Mutations in an antibody Fv designed against a bacterial DUF5615 domain-containing protein

Target sequence: MKIKLDENMPAGLVKVLGNLGHDVVPVPDEGLGGRGDLEIWEAAQRVGRFLITQDLDFSDVYRYKPGTHNGIMVVRLRSPGRLALLEKVREIFQTEDTSKWRGSFIVLTDRKIRIRTPQAANAEN

Starting Fv: VH: EVQLLESGGGLVQPGGSLRLSCAASGFTVSDYYMGWVRQAPGKGLEWVSSIRVHRGRTYYADSVKGRFTISRDNSKNTLYLQMNSLRAEDTAVYYCAKSDGSDGLQLFAYWGQGTLVTVSS VL: DIQMTQSPSSLSASVGDRVTITCRASQYIDGQLNWYQQKPGKAPKLLIYSEDDLESGVPSRFSGSGSGTDFTLTISSLQPEDFATYYCQQDLRRPLTFGQGTKVEIK

Computed backbone of the complex, before any changes:
């Protein structure tokens, strides 16, 4: 899966997720460091990438409806050290079927992963 | 030990200005989502403003947008709220508050004891 | 903006009672709901975050539950130190909004 990491995500995830077969690009490597959330979002969409972020600006499912984008995971963890954050995301990618994540809106919390797929969103209309 | 100490409250006339300070200890202010929450006498809690980690982006309630400015000084480990064009409805206890989570988890785990702002002619 | 409506506005209870406070969001908030306790003259204290996660150091008699738009804070056996005002707060969308509060008083 093609993935873009927001600048607040651990850079070590590039290698970890790459070793799992994903094409991962962090924000700083594309010269987008320090840019606004809208610019990061548009850059990910332009290249067809799933976005991983820990920013509240992306947390509203009604702004980021499943099926209208290339997918997003919003990370909502308490006191995440960079190692703990890396390990949590690695664990999820190792244990979940990520083939359904394209176009989905995903919230990762300490105890749960909540996945809203394009199919489920269409049924809720 | 996390501590937040607000100061700068007081009595001010409508149209006046105040600057609130929140001196932080036990953590670095730039590492955490922080904000201001106010409580009018006998009323509930109202979110006023926040500043997020890393890029220092700022957010405001519509009721204060254009009049209030949140900022931080990393060298002094202090959060500020500059309040201009004050109105009677801004009368409240103002709390400085700190998150203890990622920017996607906007909660306030630590609070100061508050500073009273009274706007009256 | 997402409005948070708490019920009841106040209640009276005795030590040992089971107390239930509800919070209703004006739109779906997907479990992004926090609960705070505030005693008179004191700052609020976080109790529950992300709907049902207990804050460190908070007694296990406090619990959160709910889904979508309807959320509940439960105190399984009320203690003397639990007489306070309780607030819910959503963090799905700015502005971050609080319920109007529920005052729990001694009967």
């Amino acid at each position: 899966m093609k993935i873009k990491l927001d600048e607040n995500m651990p850079a070590g995830l590039v290698k970890v997720l790459g070793n799992l077969g994903h094409d991962v690009v962090p924000v700083p490597d594309e010269g987008l460091g320090g840019r606004g959330d809208l610019e990061i979002w548009e850059a990910a969409q332009r290249v067809g990438r799933f976005l991983i972020t820990q920013d509240l600006d992306f947390s509203d499912v009604y702004r980021y409806k499943p099926g209208t984008h290339n997918g997003i995971m919003v990370v909502r963890l308490r006191s995440p050290g960079r190692l703990a954050l890396l390990e949590k995301v690695r664990e999820i990618f190792q244990t979940e079927d990520t083939s359904k994540w394209r176009g989905s809106f995903i919230v990762l919390t300490d105890r749960k992963i909540r996945i809203r797929t394009p199919q489920a969103a269409n049924a809720e209309n | 030990e996390v501590q937040l100490l607000e100061s700068g409250g007081g009595l001010v006339q409508p149209g006046g200005s105040l600057r609130l300070s929140c001196a932080a200890s036990g953590f670095t202010v730039s590492d955490y989502y922080m904000g201001w929450v106010r409580q009018a006498p006998g009323k509930g809690l109202e979110w006023v403003s926040s500043i997020r980690v890393h890029r220092g982006r700022t957010y405001y309630a519509d009721s204060v947008k254009g009049r209030f400015t949140i900022s931080r000084d990393n060298s002094k480990n202090t959060l500020y709220l500059q309040m201009n064009s004050l109105r009677a409805e801004d009368t409240a206890v103002y709390y400085c508050a700190k998150s203890d989570g990622s920017d996607g988890l906007q909660l306030f785990a630590y609070w100061g004891q508050g500073t009273l702002v009274t706007v009256s002619s | 903006d997402i409005q948070m409506t708490q019920s009841p506005s106040s209640l009276s209870a005795s030590v040992g009672d089971r107390v239930t406070i509800t919070c209703r969001a004006s739109q779906y908030i997907d479990g992004q709901l926090n609960w705070y306790q505030q005693k008179p003259g004191k700052a609020p204290k976080l109790l529950i975050y992300s709907e049902d996660d207990l804050e460190s150091g908070v007694p296990s008699r406090f619990s959160g539950s709910g889904s979508g738009t309807d959320f509940t804070l439960t105190i399984s056996s009320l203690q003397p130190e639990d007489f306070a005002t309780y607030y819910c707060q959503q963090d799905l969308r700015r502005p971050l909004t609080f319920g109007q509060g529920t005052k729990v008083e001694i009967k």

The site had an acidic side (E7, D37, D55, D57), faced by CDR-H2 arginines, and a basic side (R76, R78, R111, K112, R114), faced largely by light-chain carboxylates. CDR-H3 lay between them, along Q54 and L77. Binder residues carry H: or L:, target residues have no prefix, and numbering is sequential along each chain. All structures and binding effects here were computed, not measured, and may be mistaken.

The first variant combined H:D100F and L:Y49K, and predicted binding was greatly reduced. H:D100 had formed a salt bridge with R78 and hydrogen bonds with S79, while L:Y49 lay against R78. The variant could not be placed reliably. Removing an acid and adding a lysine beside the same arginine may both have hurt.

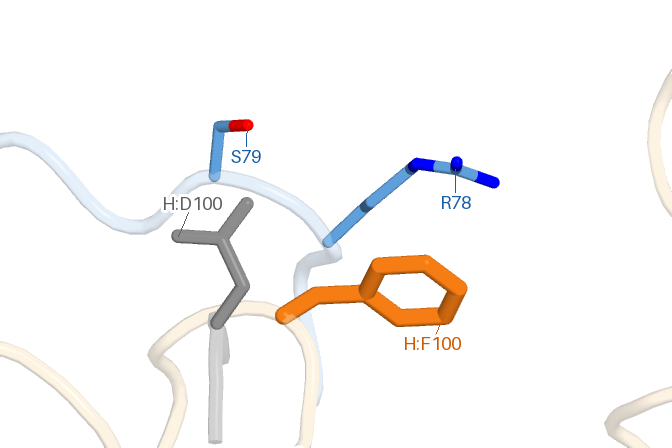
H:D100F beside R78 and S79, with the old side chain gray, the new one orange and target residues blue. In every panel, a dashed line is a polar contact in that particular model; the text follows the consensus of the predictions, so the two can differ.

L:D52K left predicted binding essentially unchanged and was not kept. The aspartate had paired with K112, whereas the lysine only grazed R111. The L:E51 salt bridge to R114 also went, while L:Y28 gained a hydrogen bond to R116. The K112 pairing therefore seemed dispensable.

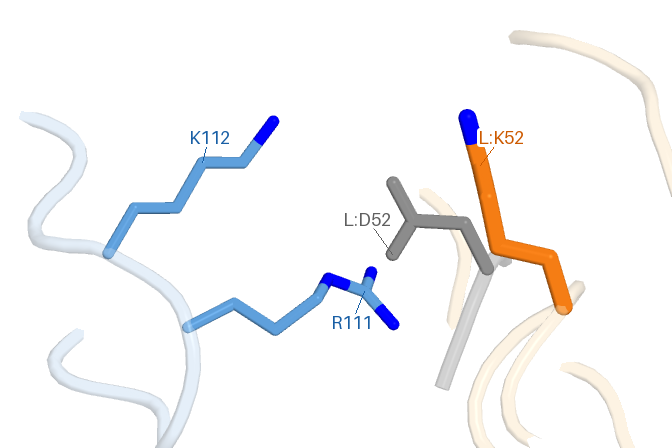
L:D52K with R111 and K112.

H:G104P was disfavored by the calculation. The glycine backbone had hydrogen-bonded to Q54 and R76, and the proline variant gave no dependable structure. Proline lacks an amide hydrogen and restricts the backbone, which may have been incompatible with this turn.

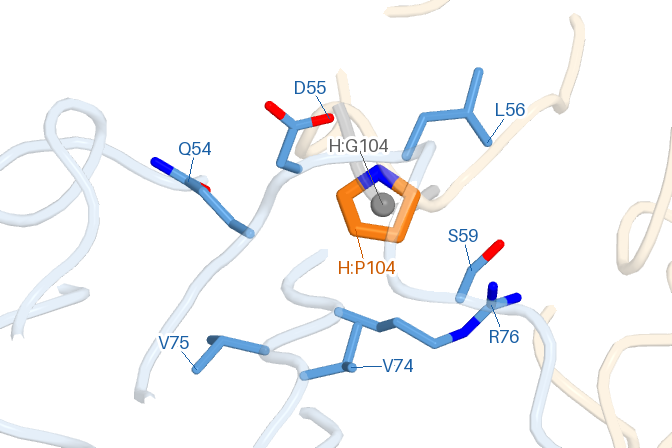
H:G104P among Q54, D55, L56 and R76.

H:G104N also reduced predicted binding. The asparagine kept the backbone bond to R76, touched Q54 and bonded to the V75 backbone, but the backbone pairing with Q54 disappeared, as did the bonds from H:S102 to L77. Making room for a side chain apparently disturbed the loop.

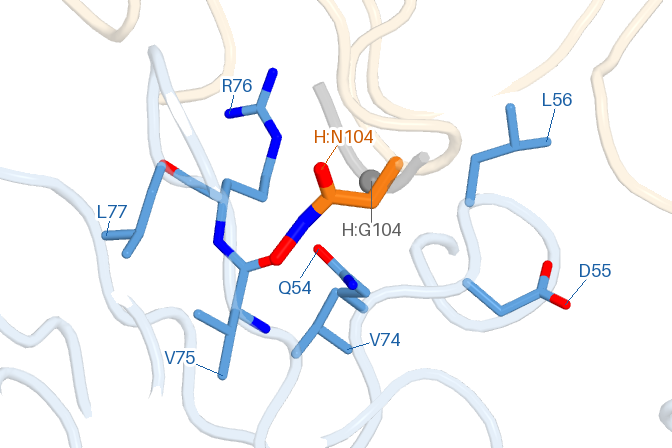
H:G104N near Q54, V75, R76 and L77.

Together, H:G101H and L:S50D were predicted to be harmful. Both original residues had made only glancing contact. The histidine bonded to Q54 and the L77 backbone, and the aspartate formed salt bridges with R76 and R114. However, H:R55 lost its salt bridge to E7, and CDR-H3 lost backbone bonds to L77 and R78. The new contacts may have come at the expense of established ones.

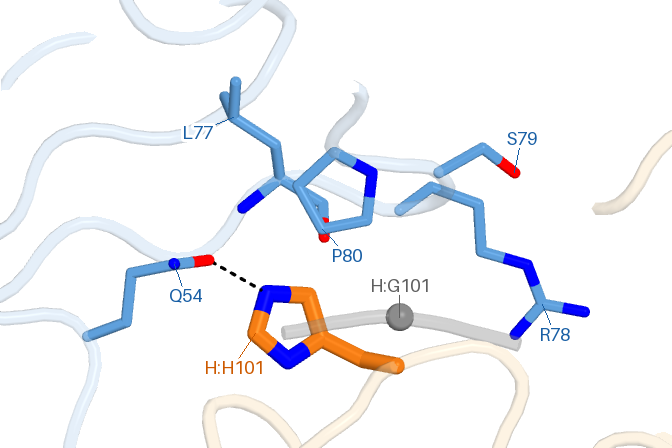
H:G101H with Q54, L77 and P80.

Pairing H:G104N with L:R94F was strongly disfavored by the calculation. L:R94 had rested on L56 and formed a salt bridge with D57, and no trustworthy complex emerged for the variant. The result was worse than for H:G104N alone, suggesting that an uncharged ring was a poor replacement for arginine on the acidic side.

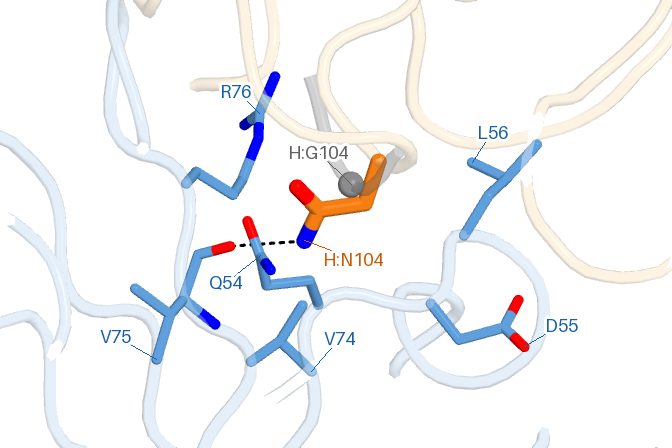
H:G104N beside Q54, V75 and R76.

With H:G101Q and L:Y49I, predicted binding fell sharply. The glycine had skirted the L77–P80 loop and the tyrosine had lain against R78. The variant's placement was uncertain, so crowding of the loop and loss of the aromatic ring both remained possible causes.

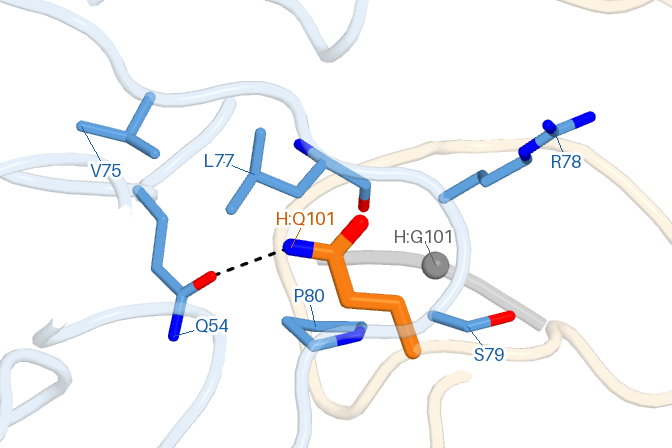
H:G101Q near L77, R78, S79 and P80.

L:D91N improved predicted binding and became the running best. The salt bridge to R76 gave way to a hydrogen bond from the binder's backbone. CDR-H3 also rearranged, with H:L105 gaining backbone bonds to R76 and L77 as H:S102 lost its bonds to L77. A neutral amide may have been easier to bury here than a carboxylate, even beside an arginine.

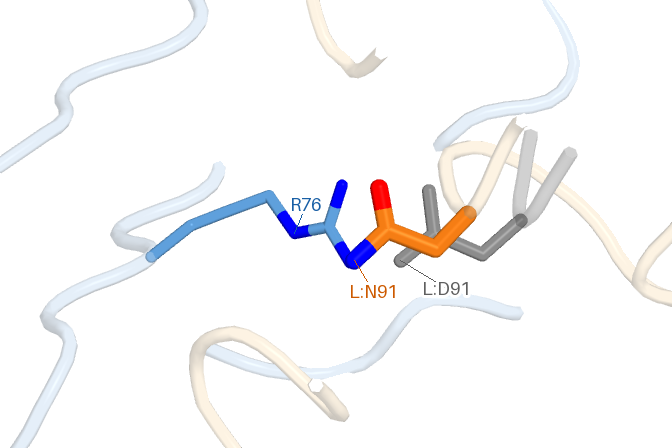
L:D91N with R76.

On this new background, H:G104R with H:L107K was predicted to be very harmful. The glycine had only brushed Q54 and V75–L77, and the leucine had rested on R78. No reliable arrangement was found. Both mutations brought long cations toward R76 and R78, so repulsion and crowding were plausible causes.

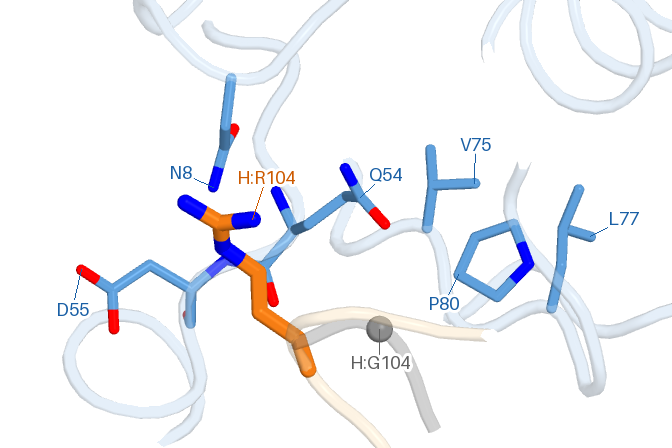
H:G104R near Q54, V75 and L77, with the variant laid onto the earlier design's pose.

The calculation disfavored L:L92V. The leucine had touched S59 and bonded to it through its backbone, whereas the valine lay against D60. L:D30 and L:Q32 also lost their packing on F105 and V107. The shorter, branched side chain may have shifted the light chain away from that hydrophobic patch.

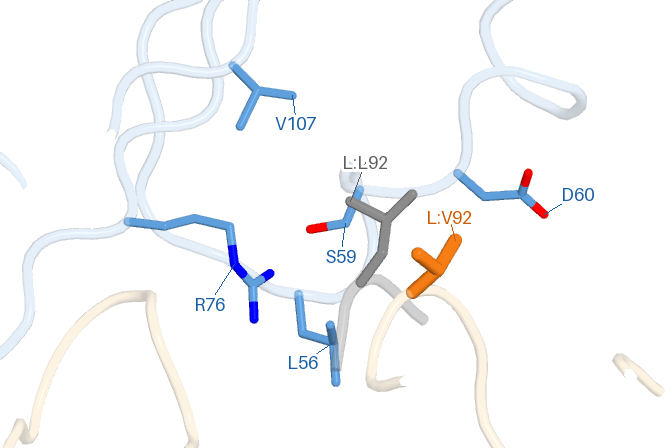
L:L92V with S59, D60 and V107.

H:L107M plus L:D52E greatly reduced predicted binding. H:L107 had contacted R78, and L:D52 had paired with R111 and K112. Although both mutations were conservative, the variant had no dependable structure to explain the result. The earlier tolerance of lysine at L:D52 cast suspicion on H:L107M, without isolating it.

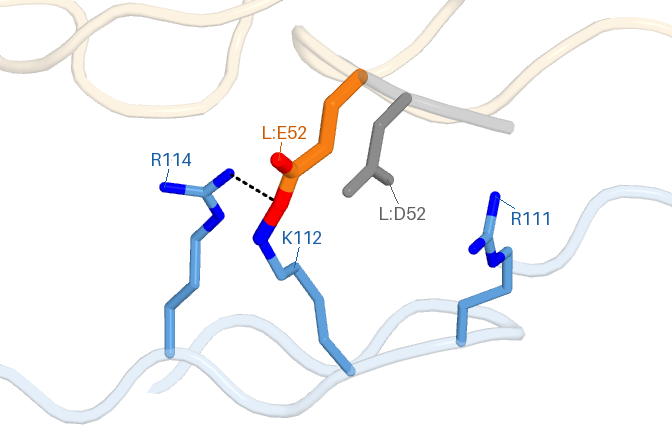
L:D52E near R111, K112 and R114.

The combination of H:G104R and L:G31F was heavily disfavored by the calculation. The first glycine had sat loosely by Q54 and R76, and the second had just reached R114. The complex could not be modelled with confidence, and either bulky side chain could have crowded the interface.

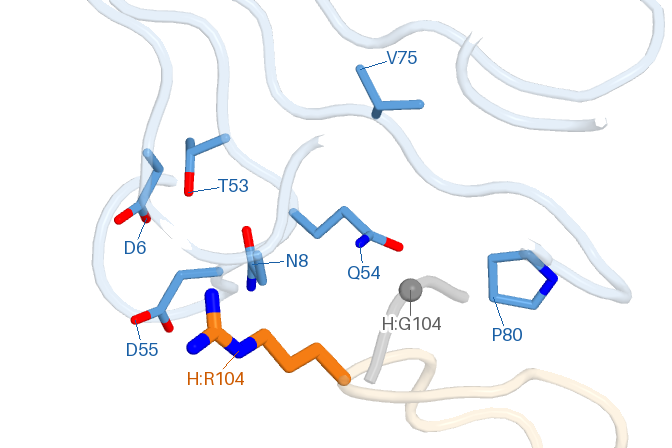
H:G104R near N8, Q54 and D55, with the variant laid onto the earlier design's pose.

H:Q106K alone was predicted to be severely harmful. The glutamine had lain against L56, but the lysine lay against R78. H:D100 lost its packing on R78, and H:H54 lost its hold on E7. A positive charge beside R78 probably unsettled CDR-H3, with effects reaching CDR-H2.

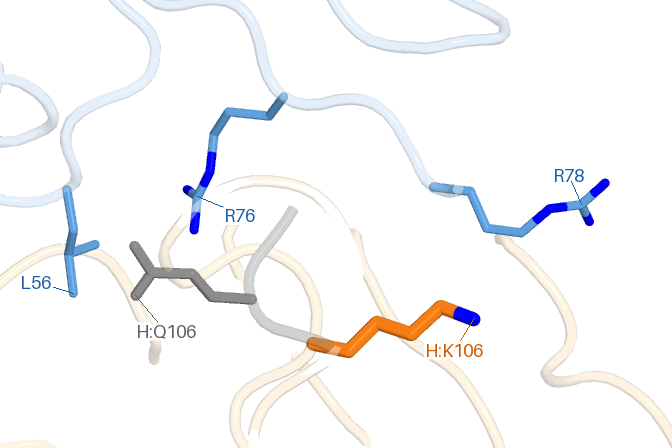
H:Q106K with L56, R76 and R78.

Predicted binding dropped steeply with H:L107F and L:D52M. The leucine on R78 and the aspartate paired with R111 and K112 were again replaced together, and the resulting structure was too uncertain to interpret. A need for leucine's shape would fit every variant at H:L107, though that position was never changed alone.

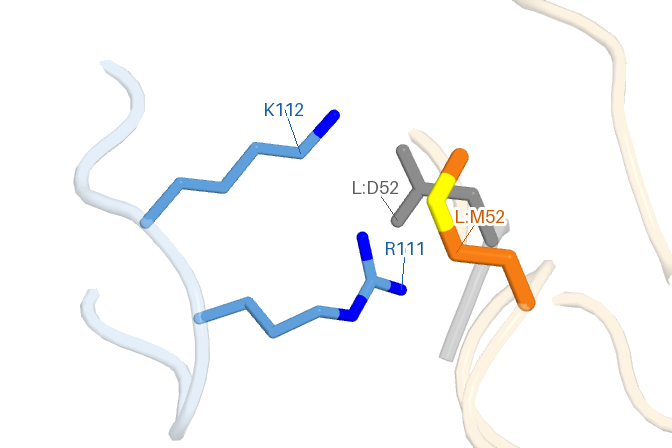
L:D52M beside R111 and K112.

H:D100E with H:L105N was favored by the calculation, and both entered the running best. The glutamate packed against R78 and S79 without the aspartate's salt bridge. H:L105 had lain along R76–R78, bonding through its backbone, while the asparagine bonded to the L77 backbone through its side chain and touched P80. H:D103 gained contact with N8, and H:L107 left R78. A small amide may have suited the loop's exposed backbone, but the mutations' contributions could not be separated.

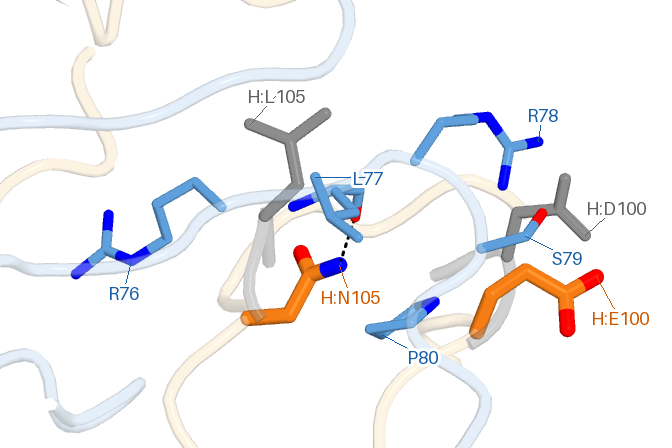
H:L105N and H:D100E along R76–P80.

H:G56N and L:R93F together were predicted to be helpful and were kept. Neither residue at H:G56 made steady contact with the target. L:R93 had touched L56 and paired with D60, whereas the phenylalanine packed on V61. H:Q106 gained a hydrogen bond to D55, and L:R94 traded its D57 salt bridge for a bond to the L56 backbone. Hydrophobic packing on V61 was a plausible source of the gain, though an indirect effect of H:G56N could not be excluded.

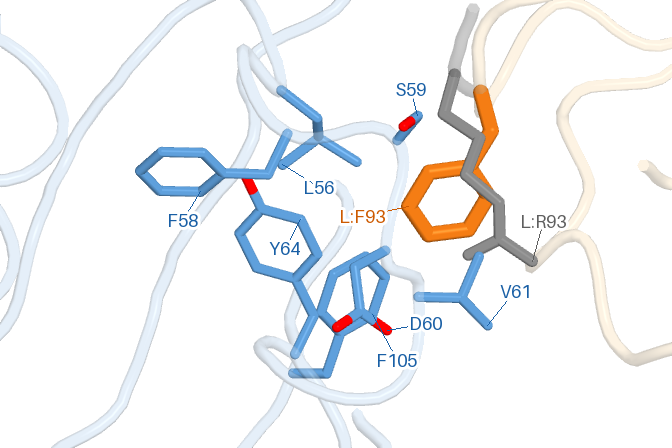
L:R93F near L56, D60 and V61.

The best design overall carried H:G56N, H:D100E, H:L105N, L:D91N and L:R93F. Its predicted binding was greatly improved over the start, and its interface was modelled with confidence.

Final Fv: VH: EVQLLESGGGLVQPGGSLRLSCAASGFTVSDYYMGWVRQAPGKGLEWVSSIRVHRNRTYYADSVKGRFTISRDNSKNTLYLQMNSLRAEDTAVYYCAKSEGSDGNQLFAYWGQGTLVTVSS VL: DIQMTQSPSSLSASVGDRVTITCRASQYIDGQLNWYQQKPGKAPKLLIYSEDDLESGVPSRFSGSGSGTDFTLTISSLQPEDFATYYCQQNLFRPLTFGQGTKVEIK

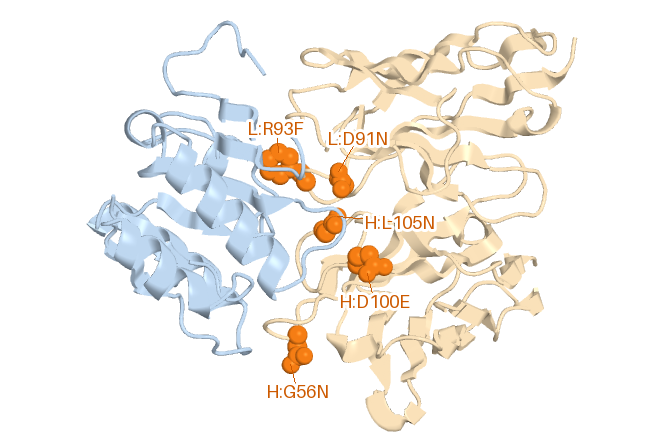
The final complex, with the target pale blue, the binder pale orange and side chains that differ from the start as orange spheres.

The predictions favored a binder that matched both charged sides of the site. H:R52, H:R55 and L:R94 supplied arginines for E7, D37, D55 and D57, while L:E51, L:D53 and L:E55 supplied acids for R114, R111 and R78. Toward the center, the calculation preferred glycine at H:G104 and neutral amides at L:N91 and H:Q106. The best design also had an amide at H:N105 for the L77–R78 backbone, with H:E100 and L:Y49 against R78. Its hydrophobic contacts included L:L92 on F105, where leucine was preferred to valine, and L:F93 on V61.

The predictions argued against replacing H:G104 and against bringing positive charge toward R78 from CDR-H3. Changes at H:G101, H:L107 and L:Y49 were disfavored too, though only ever in pairs. Salt bridges alone were a poor guide, since every predicted improvement gave one up at a mutated position.